Student: The target is 4a-hydroxytetrahydrobiopterin dehydratase from Candidatus Kaiserbacteria, possibly one domain of it. Target sequence: MKKKLSKKELDNELRSLTHSWKFNTAHTSITLTFDHIGYIDALILVSKLVVYAEVHQQSPIITLNRDKIKISILALDKVGLTKEIFNFARLIDRLPLSTVTKRR
The binder is a 75-residue minibinder. Starting sequence: SEDRSFPRSLQELARSMSGTEVRLSGPDEDEPVPVSNAELAELARDLQDAADAEPDERIKRLLSAVIRRIRRAQQ

Computed backbone of the complex, before any changes:
Amino acid sequence: MKKKLSKKELDNELRSLTHSWKFNTAHTSITLTFDHIGYIDALILVSKLVVYAEVHQQSPIITLNRDKIKISILALDKVGLTKEIFNFARLIDRLPLSTVTKRR
Amino acid sequence: SEDRSFPRSLQELARSMSGTEVRLSGPDEDEPVPVSNAELAELARDLQDAADAEPDERIKRLLSAVIRRIRRAQQ
């Protein structure tokens, strides 16, 4: 049985993240959005995330367009958000996500 | 020249590996944003540098798989 985090533990885990991750209303997902990221920088990030997700057994939903990337990590039904999800989010925080780049 | 084959290949790879869903469309488009040859070269170089520096053999192997798909798109 996976360890279920209390509401207080979830809030503490979110505050431990360095980027602006947000809960959905139901607290069943966390999402990070970067606006104005250059497309090549976003592709580099996505390419690395695909690899890390495989190794860490995570299945994020990644949305990419020319100037934005959105990363959502959803809890499995009835398990809730786990420590492993926040560990994966901390890995993402270490990647260079903060650059805003305009390409011509 | 523009390339959409690599972005689609990345979507396919992500789904086949971890089940990661990659959505490559903007609000007004159903197709991935195209990638130039210069951008593909930059992507391959960054990922190669990452693979060279990576101590975990499983991560290195998977990065190399992505690099191979980029190299195919360059042809």

Tutor: Every structure and every effect on binding here is computed, taken from a structure prediction model's scoring of the interface; nothing is measured.

Student: Step 1 combines E21→F on strand 1, A50→E on helix 2 and L63→F on helix 3. Does this leave binding unchanged?

Tutor: No, predicted binding goes down, by a large margin, so the baseline stays as it was. E21's backbone pairs with the backbone of target P60 and I62. With F21 that pairing is gone, leaving one backbone hydrogen bond to target S59, and the whole pose shifts. The other two mutations gain contacts: E50 forms a salt bridge with target K48, and F63 adds K48 and Y52 to the V51 that L63 touches. Those gains don't make up the loss, perhaps because the strand pairing matters more.

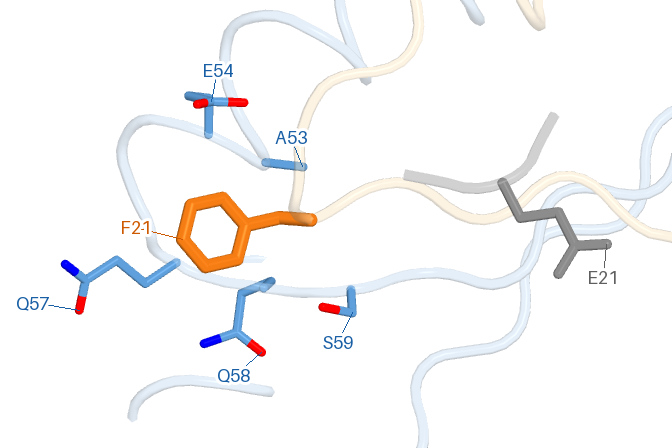
Close-up of E21→F, with the old binder laid onto the new pose: old side chain gray, new one orange, and target residues A53, E54, Q57, Q58 and S59 blue. Here and below, any dashes link polar atoms that lie close in one sampled model; some don't hold up in repeat predictions, and the text doesn't count them.

Student: Step 2 pairs P7→K, on helix 1, with R58→N, on helix 3. Is binding to the target diminished in this variant?

Tutor: Yes, it is predicted to be strongly diminished, and neither mutation is kept. K7 gains a contact with target Y39, which P7 hardly meets. But N58, shorter and uncharged, loses R58's contact with target V55. Elsewhere, V33 drops its backbone hydrogen bond to Y39 and L10 leaves S47. The shorter side chain at 58 may be part of the cause, but the two mutations aren't separated.

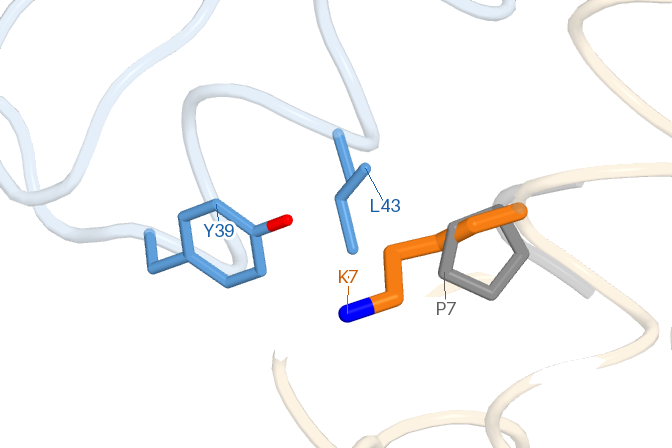
Close-up of P7→K, with target residues Y39 and L43.

Student: Step 3 has four mutations: T20→V in the loop before strand 1, E29→D in a later loop, D46→L on helix 2 and I59→V on helix 3. Characterise the effect on binding to the target.

Tutor: Neutral: predicted binding is about the same, so the baseline stands. V20 keeps T20's contacts with target P60 and I62, and position 29 touches nothing either way. L46 still rests on target I44 but gives up D46's salt bridge with K48. V59, slightly smaller, keeps V51 and Y52 and loses V55. Most of the nonpolar contact survives, which may be why so little changes.

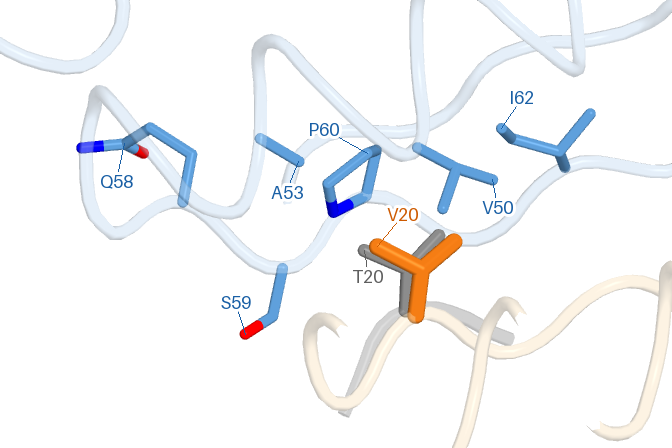
Close-up of T20→V, with target residues V50, A53, Q58, S59, P60 and I62.

Student: Step 4 changes two neighbours, T20→F and E21→L. Is binding worse or better?

Tutor: Worse, and by a lot, in the prediction; the baseline is kept. The model can't settle on a pose, so there are no new contacts to read. What is at stake is T20's contact with target P60 and I62, and E21's backbone pairing with the same two residues. F20 is far bulkier than threonine and may not fit there, though L21 could equally be to blame.

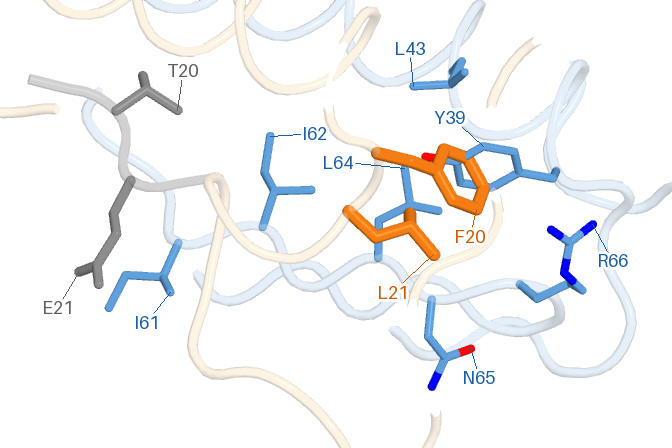
Close-up of T20→F and E21→L, with the variant laid onto the earlier design's pose and target residues Y39, L43, I61, I62, L64, N65 and R66.

Student: Step 5 is A14→E on helix 1 with I59→L on helix 3. What does it do to binding?

Tutor: It weakens predicted binding severely, and the baseline doesn't move. Again the model finds no reliable pose. In the baseline, A14 sits against target V50, and I59 against V51, Y52 and V55. Leucine is close to isoleucine in size and polarity, so the likelier culprit is E14, which brings a charge to a nonpolar valine. That is an inference, since the two are tested together.

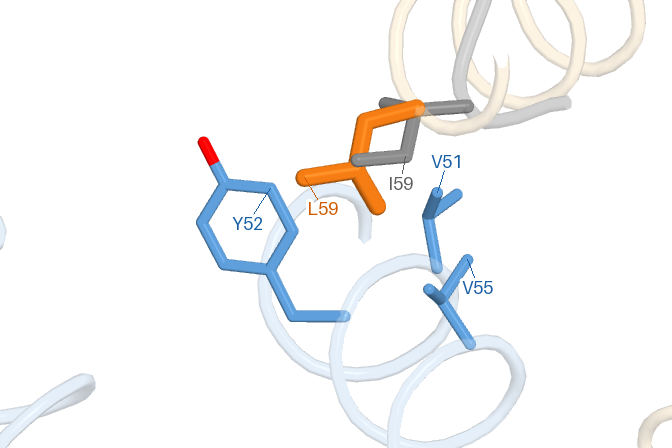
Close-up of I59→L, with target residues V51, Y52 and V55.

Student: Step 6 brings together M17→G on helix 1, T20→V, D46→L and D52→N on helix 2. Does this leave binding unchanged?

Tutor: No, predicted binding goes down sharply, and none of the four is adopted. No dependable pose comes out. T20→V and D46→L also appear in step 3, where binding holds, and D52 has no steady contact to lose. That points to M17→G: M17 lies on target V50 and E54, and glycine has no side chain to do so.

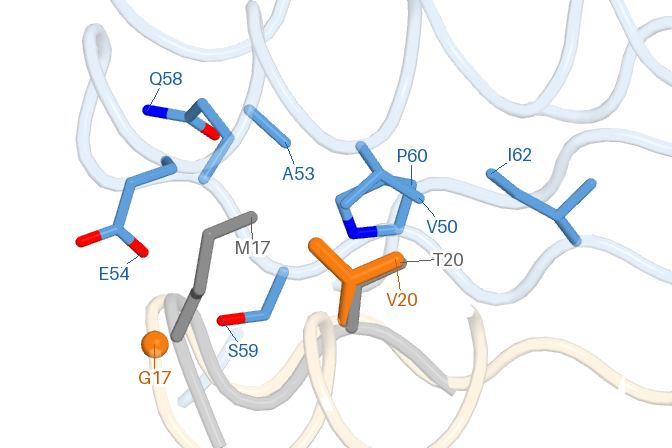
Close-up of T20→V and M17→G, with target residues V50, A53, E54, Q58, S59, P60 and I62.

Student: Step 7 takes P7→I on helix 1 and V22→Y on strand 1. Is binding diminished?

Tutor: Yes, heavily diminished by prediction, so the baseline remains. The pose is uncertain here too. P7 makes only slight contact with target Y39, while V22 sits against V46. Tyrosine is much larger than valine and carries a polar hydroxyl, so crowding at 22 is a possible reason, but I7 isn't ruled out.

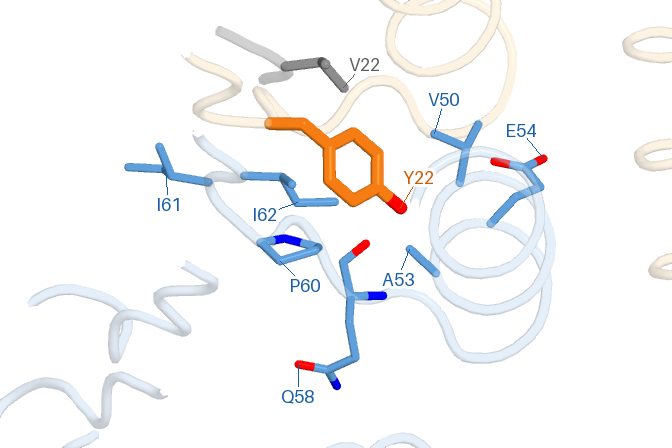
Close-up of V22→Y, with the variant laid onto the earlier design's pose and target residues V50, A53, E54, Q58, P60, I61 and I62.

Student: Step 8 stays on strand 1, with L24→Y and S25→I. Characterise the effect on binding.

Tutor: Favourable: predicted binding improves clearly, and the baseline now carries Y24 and I25. L24 only grazes target L64, whereas Y24 rests firmly on it. S25 has slight contact with L64 and N65; I25 covers T63, and its backbone pairs with that of L64. Larger side chains probably cover more of the target's strand, though the two mutations share the credit.

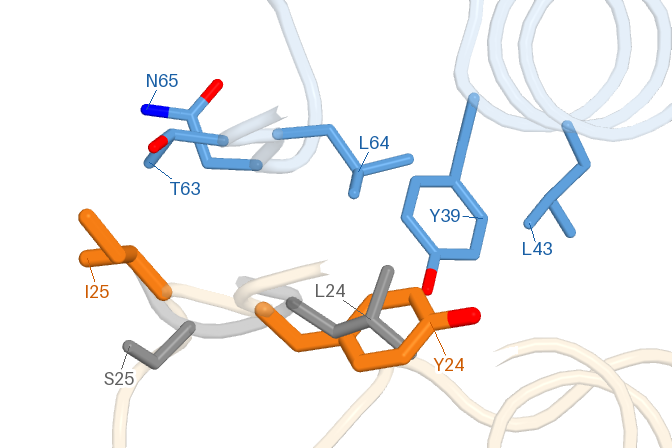
Close-up of S25→I and L24→Y, with target residues Y39, L43, T63, L64 and N65.

Student: Step 9 is T20→V again, now with E42→Y on helix 2. Is binding worse or better?

Tutor: Worse, by a large predicted margin; the baseline keeps T20 and E42. V20 holds P60 and I62 and adds V50. Y42 touches target I40 and I44, where E42 touches only I40, and a nearby like charge, target D41, no longer matters. Yet A14 loses V50, and L10 swaps V46 and S47 for Y39. As V20 is tolerated in step 3, the bulky, uncharged Y42 is the likelier problem.

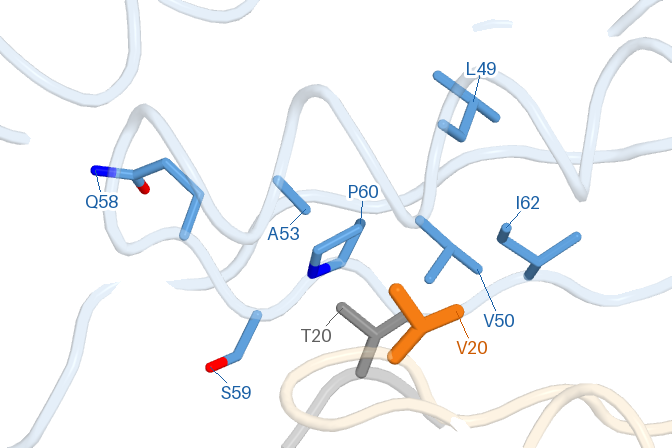
Close-up of T20→V, with target residues L49, V50, A53, Q58, S59, P60 and I62.

Student: Step 10 returns position 24 to leucine, Y24→L, and adds L62→R on helix 3. What do they do to binding?

Tutor: They weaken it greatly in the prediction, so Y24 and L62 stay. L24 falls back to a slight touch on target L64. R62 keeps V51 and E54 and even gains a salt bridge with E54, but S18 loses its hydrogen bonds to E54 and Q58. The contacts don't fully explain so large a drop. A charge replacing a nonpolar side chain beside V51 may cost more than the salt bridge returns.

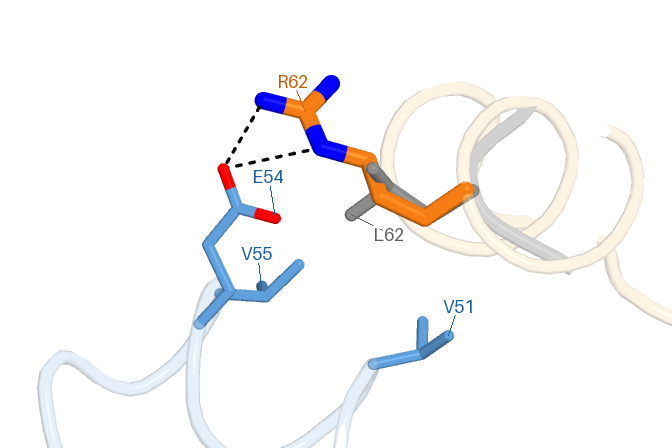
Close-up of L62→R, with target residues V51, E54 and V55.

Student: Step 11 has I25→T on strand 1 and P32→M in a loop. Does this leave binding unchanged?

Tutor: Yes, about unchanged in the prediction, and the baseline keeps I25 and P32. T25 still covers target T63 and pairs through its backbone with L64. M32, like P32, merely brushes Y39. The surroundings gain a little, including a salt bridge from E31 to target R66. Threonine is similar in bulk to a trimmed isoleucine, which may be why it serves here.

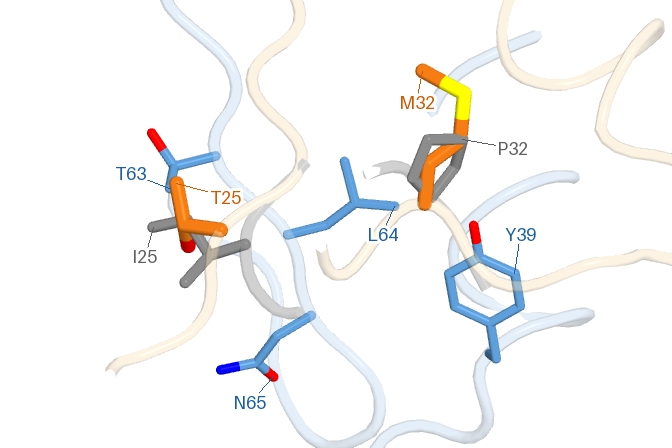
Close-up of I25→T and P32→M, with target residues Y39, T63, L64 and N65.

Student: Step 12 tries Y24→L once more, with D46→Y on helix 2. Is binding diminished?

Tutor: Yes, strongly diminished by prediction, and the baseline holds. L24 still reaches target L64 this time. Y46 keeps I44 but loses the salt bridge with K48, and nearby L47 also loses K48. The missing salt bridge can't be the whole story, because L46 lacks it too in step 3. The size of tyrosine is a more plausible cause, with L24 a possible contributor.

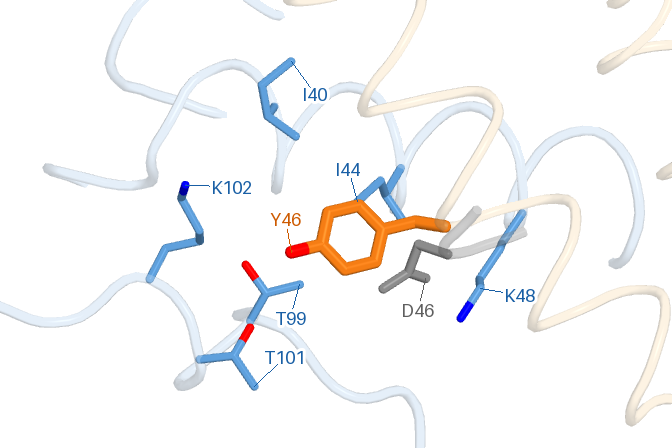
Close-up of D46→Y, with target residues I40, I44, K48, T99, T101 and K102.

Student: Step 13 makes four changes: M17→I on helix 1, L43→I and D46→H on helix 2, and V66→I on helix 3. Characterise the effect.

Tutor: Favourable: predicted binding gets plainly better, and all four join the baseline. I17 keeps M17's contacts with target V50 and E54. I43 adds I40 to target L43 and I44. H46 keeps I44 without the salt bridge to K48, and I66, a little larger than valine, now rests on S47. S18's side chain also gains a hydrogen bond to the backbone of V50. The added nonpolar contact may help, but no single mutation can claim the gain.

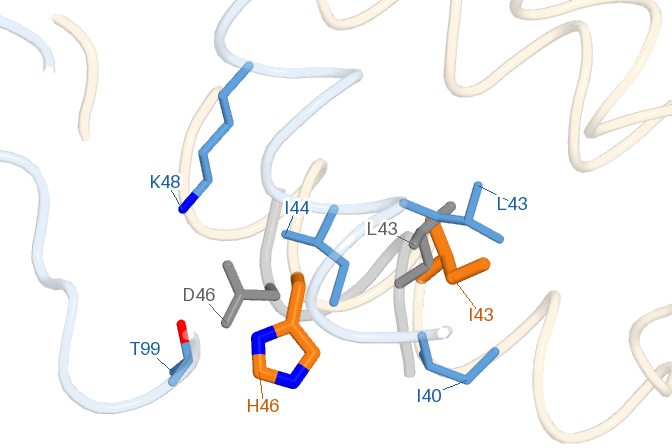
Close-up of L43→I and D46→H, with target residues I40, L43, I44, K48 and T99.

Student: Step 14 goes to R4→V, in the loop before helix 1, with A65→E and R69→A on helix 3. Is binding worse or better?

Tutor: Better, plainly so in the prediction, and the baseline takes on V4, E65 and A69. None of the three positions has a steady target contact before or after, and V35 actually loses Y39 and I40. The contacts therefore don't explain the gain, and it can't be assigned to one mutation.

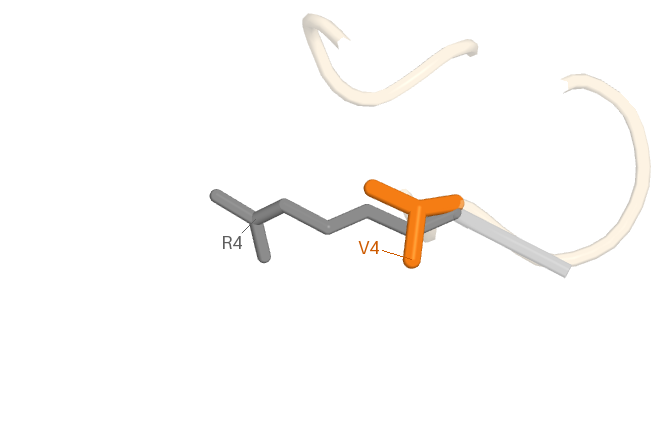
Close-up of R4→V; no target residue is close enough to be drawn.

Student: Step 15 joins F6→Y and A14→G on helix 1 with I59→F and L63→N on helix 3. What do they do to binding?

Tutor: Nothing notable; predicted binding holds about steady, and the baseline is unchanged. Y6 gains a hydrogen bond to target S47. Against that, G14 barely reaches V50, F59 keeps V51 and Y52 but loses V55, and N63, more polar than leucine, has only a faint touch on V51. The gains and losses may simply offset each other.

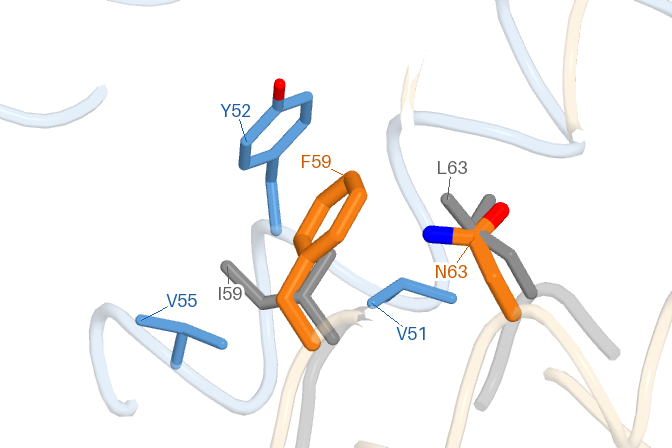
Close-up of I59→F and L63→N, with target residues V51, Y52 and V55.

Student: Step 16 is L10→F and L13→Y on helix 1, plus E21→G on strand 1. Does this leave binding unchanged?

Tutor: No, predicted binding drops a long way, and the baseline stays. F10 keeps L10's contacts with target V46 and S47, and L13 has little contact to lose. G21, however, loses the backbone pairing with P60 and I62, and the pose shifts, as it does with F21 in step 1. Losing that pairing is the likeliest reason, though the two aromatics could add to it.

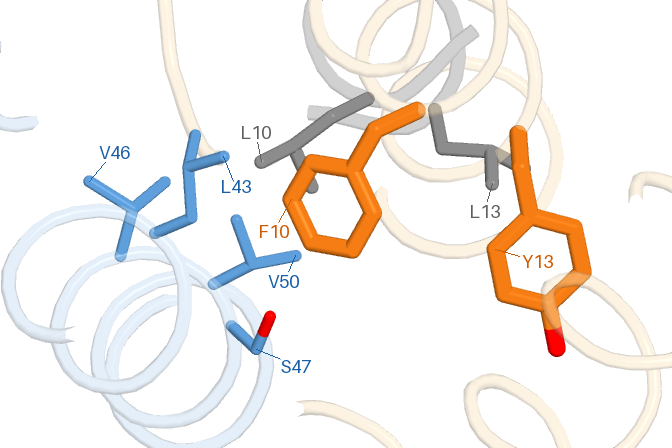
Close-up of L10→F and L13→Y, with target residues L43, V46, S47 and V50.

Student: Step 17 puts T20→V, V22→Q and Y24→F around strand 1 together with E42→F on helix 2. Is binding diminished?

Tutor: Yes, predicted to be far weaker, so the baseline survives intact. V20 loses P60 and I62, Q22 has no steady contact, and F24 leaves L64 for V46 and I62. F42 touches I44 and V100 but can't keep E42's salt bridge with target R103. S18 also loses contacts with V50, A53 and E54. Removing the charge at 42 may hurt, as it may in step 9, but four mutations are mixed here.

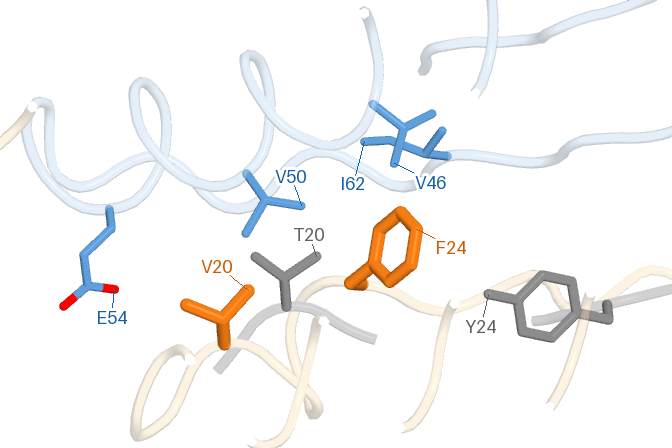
Close-up of T20→V and Y24→F, with the old binder laid onto the new pose and target residues V46, V50, E54 and I62.

Student: Which design is best overall?

Tutor: The baseline set at step 14, predicted to bind far better than the start. It carries R4→V, M17→I, L24→Y, S25→I, L43→I, D46→H, A65→E, V66→I and R69→A. Best sequence: SEDVSFPRSLQELARSISGTEVRYIGPDEDEPVPVSNAELAEIARHLQDAADAEPDERIKRLLSEIIRAIRRAQQ

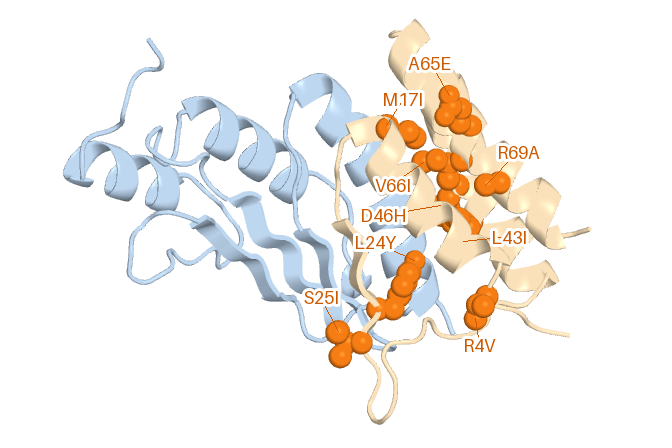
The whole final complex, target pale blue and binder pale orange, with the side chains that differ from the start as orange spheres.

Student: So what does this target want from a binder?

Tutor: The predictions favor a strand that pairs with target residues 60 to 64, flanked by helices with nonpolar faces. On the strand, E21, R23 and I25 pair through their backbones. F, L and G at 21 all fall in much weaker variants, so E21 is best left alone. Position 25 accepts isoleucine or threonine, and tyrosine at 24 looks best, since every variant that replaces it does badly, always with other mutations present. At 20, threonine is the safe choice: valine holds once but also appears in three poor combinations.

On helix 1, position 14 wants something small and uncharged, and 17 a nonpolar side chain such as isoleucine or methionine, to meet V50. On helix 2, isoleucine at 43 suits I40 and I44, and E42 is worth keeping for R103, as both aromatics tried there accompany large losses. Position 46 takes histidine or leucine, but tyrosine looks risky. On helix 3, positions 59 and 62 should stay nonpolar against V51; 59 tolerates valine or phenylalanine, while arginine at 62 looks costly despite its salt bridge.

What to avoid, then, is breaking the strand pairing, putting charge against the valines, or trusting a new contact on its own: several much weaker variants gain contacts too. And step 14 is a reminder that some predicted gains come from positions that never touch the target.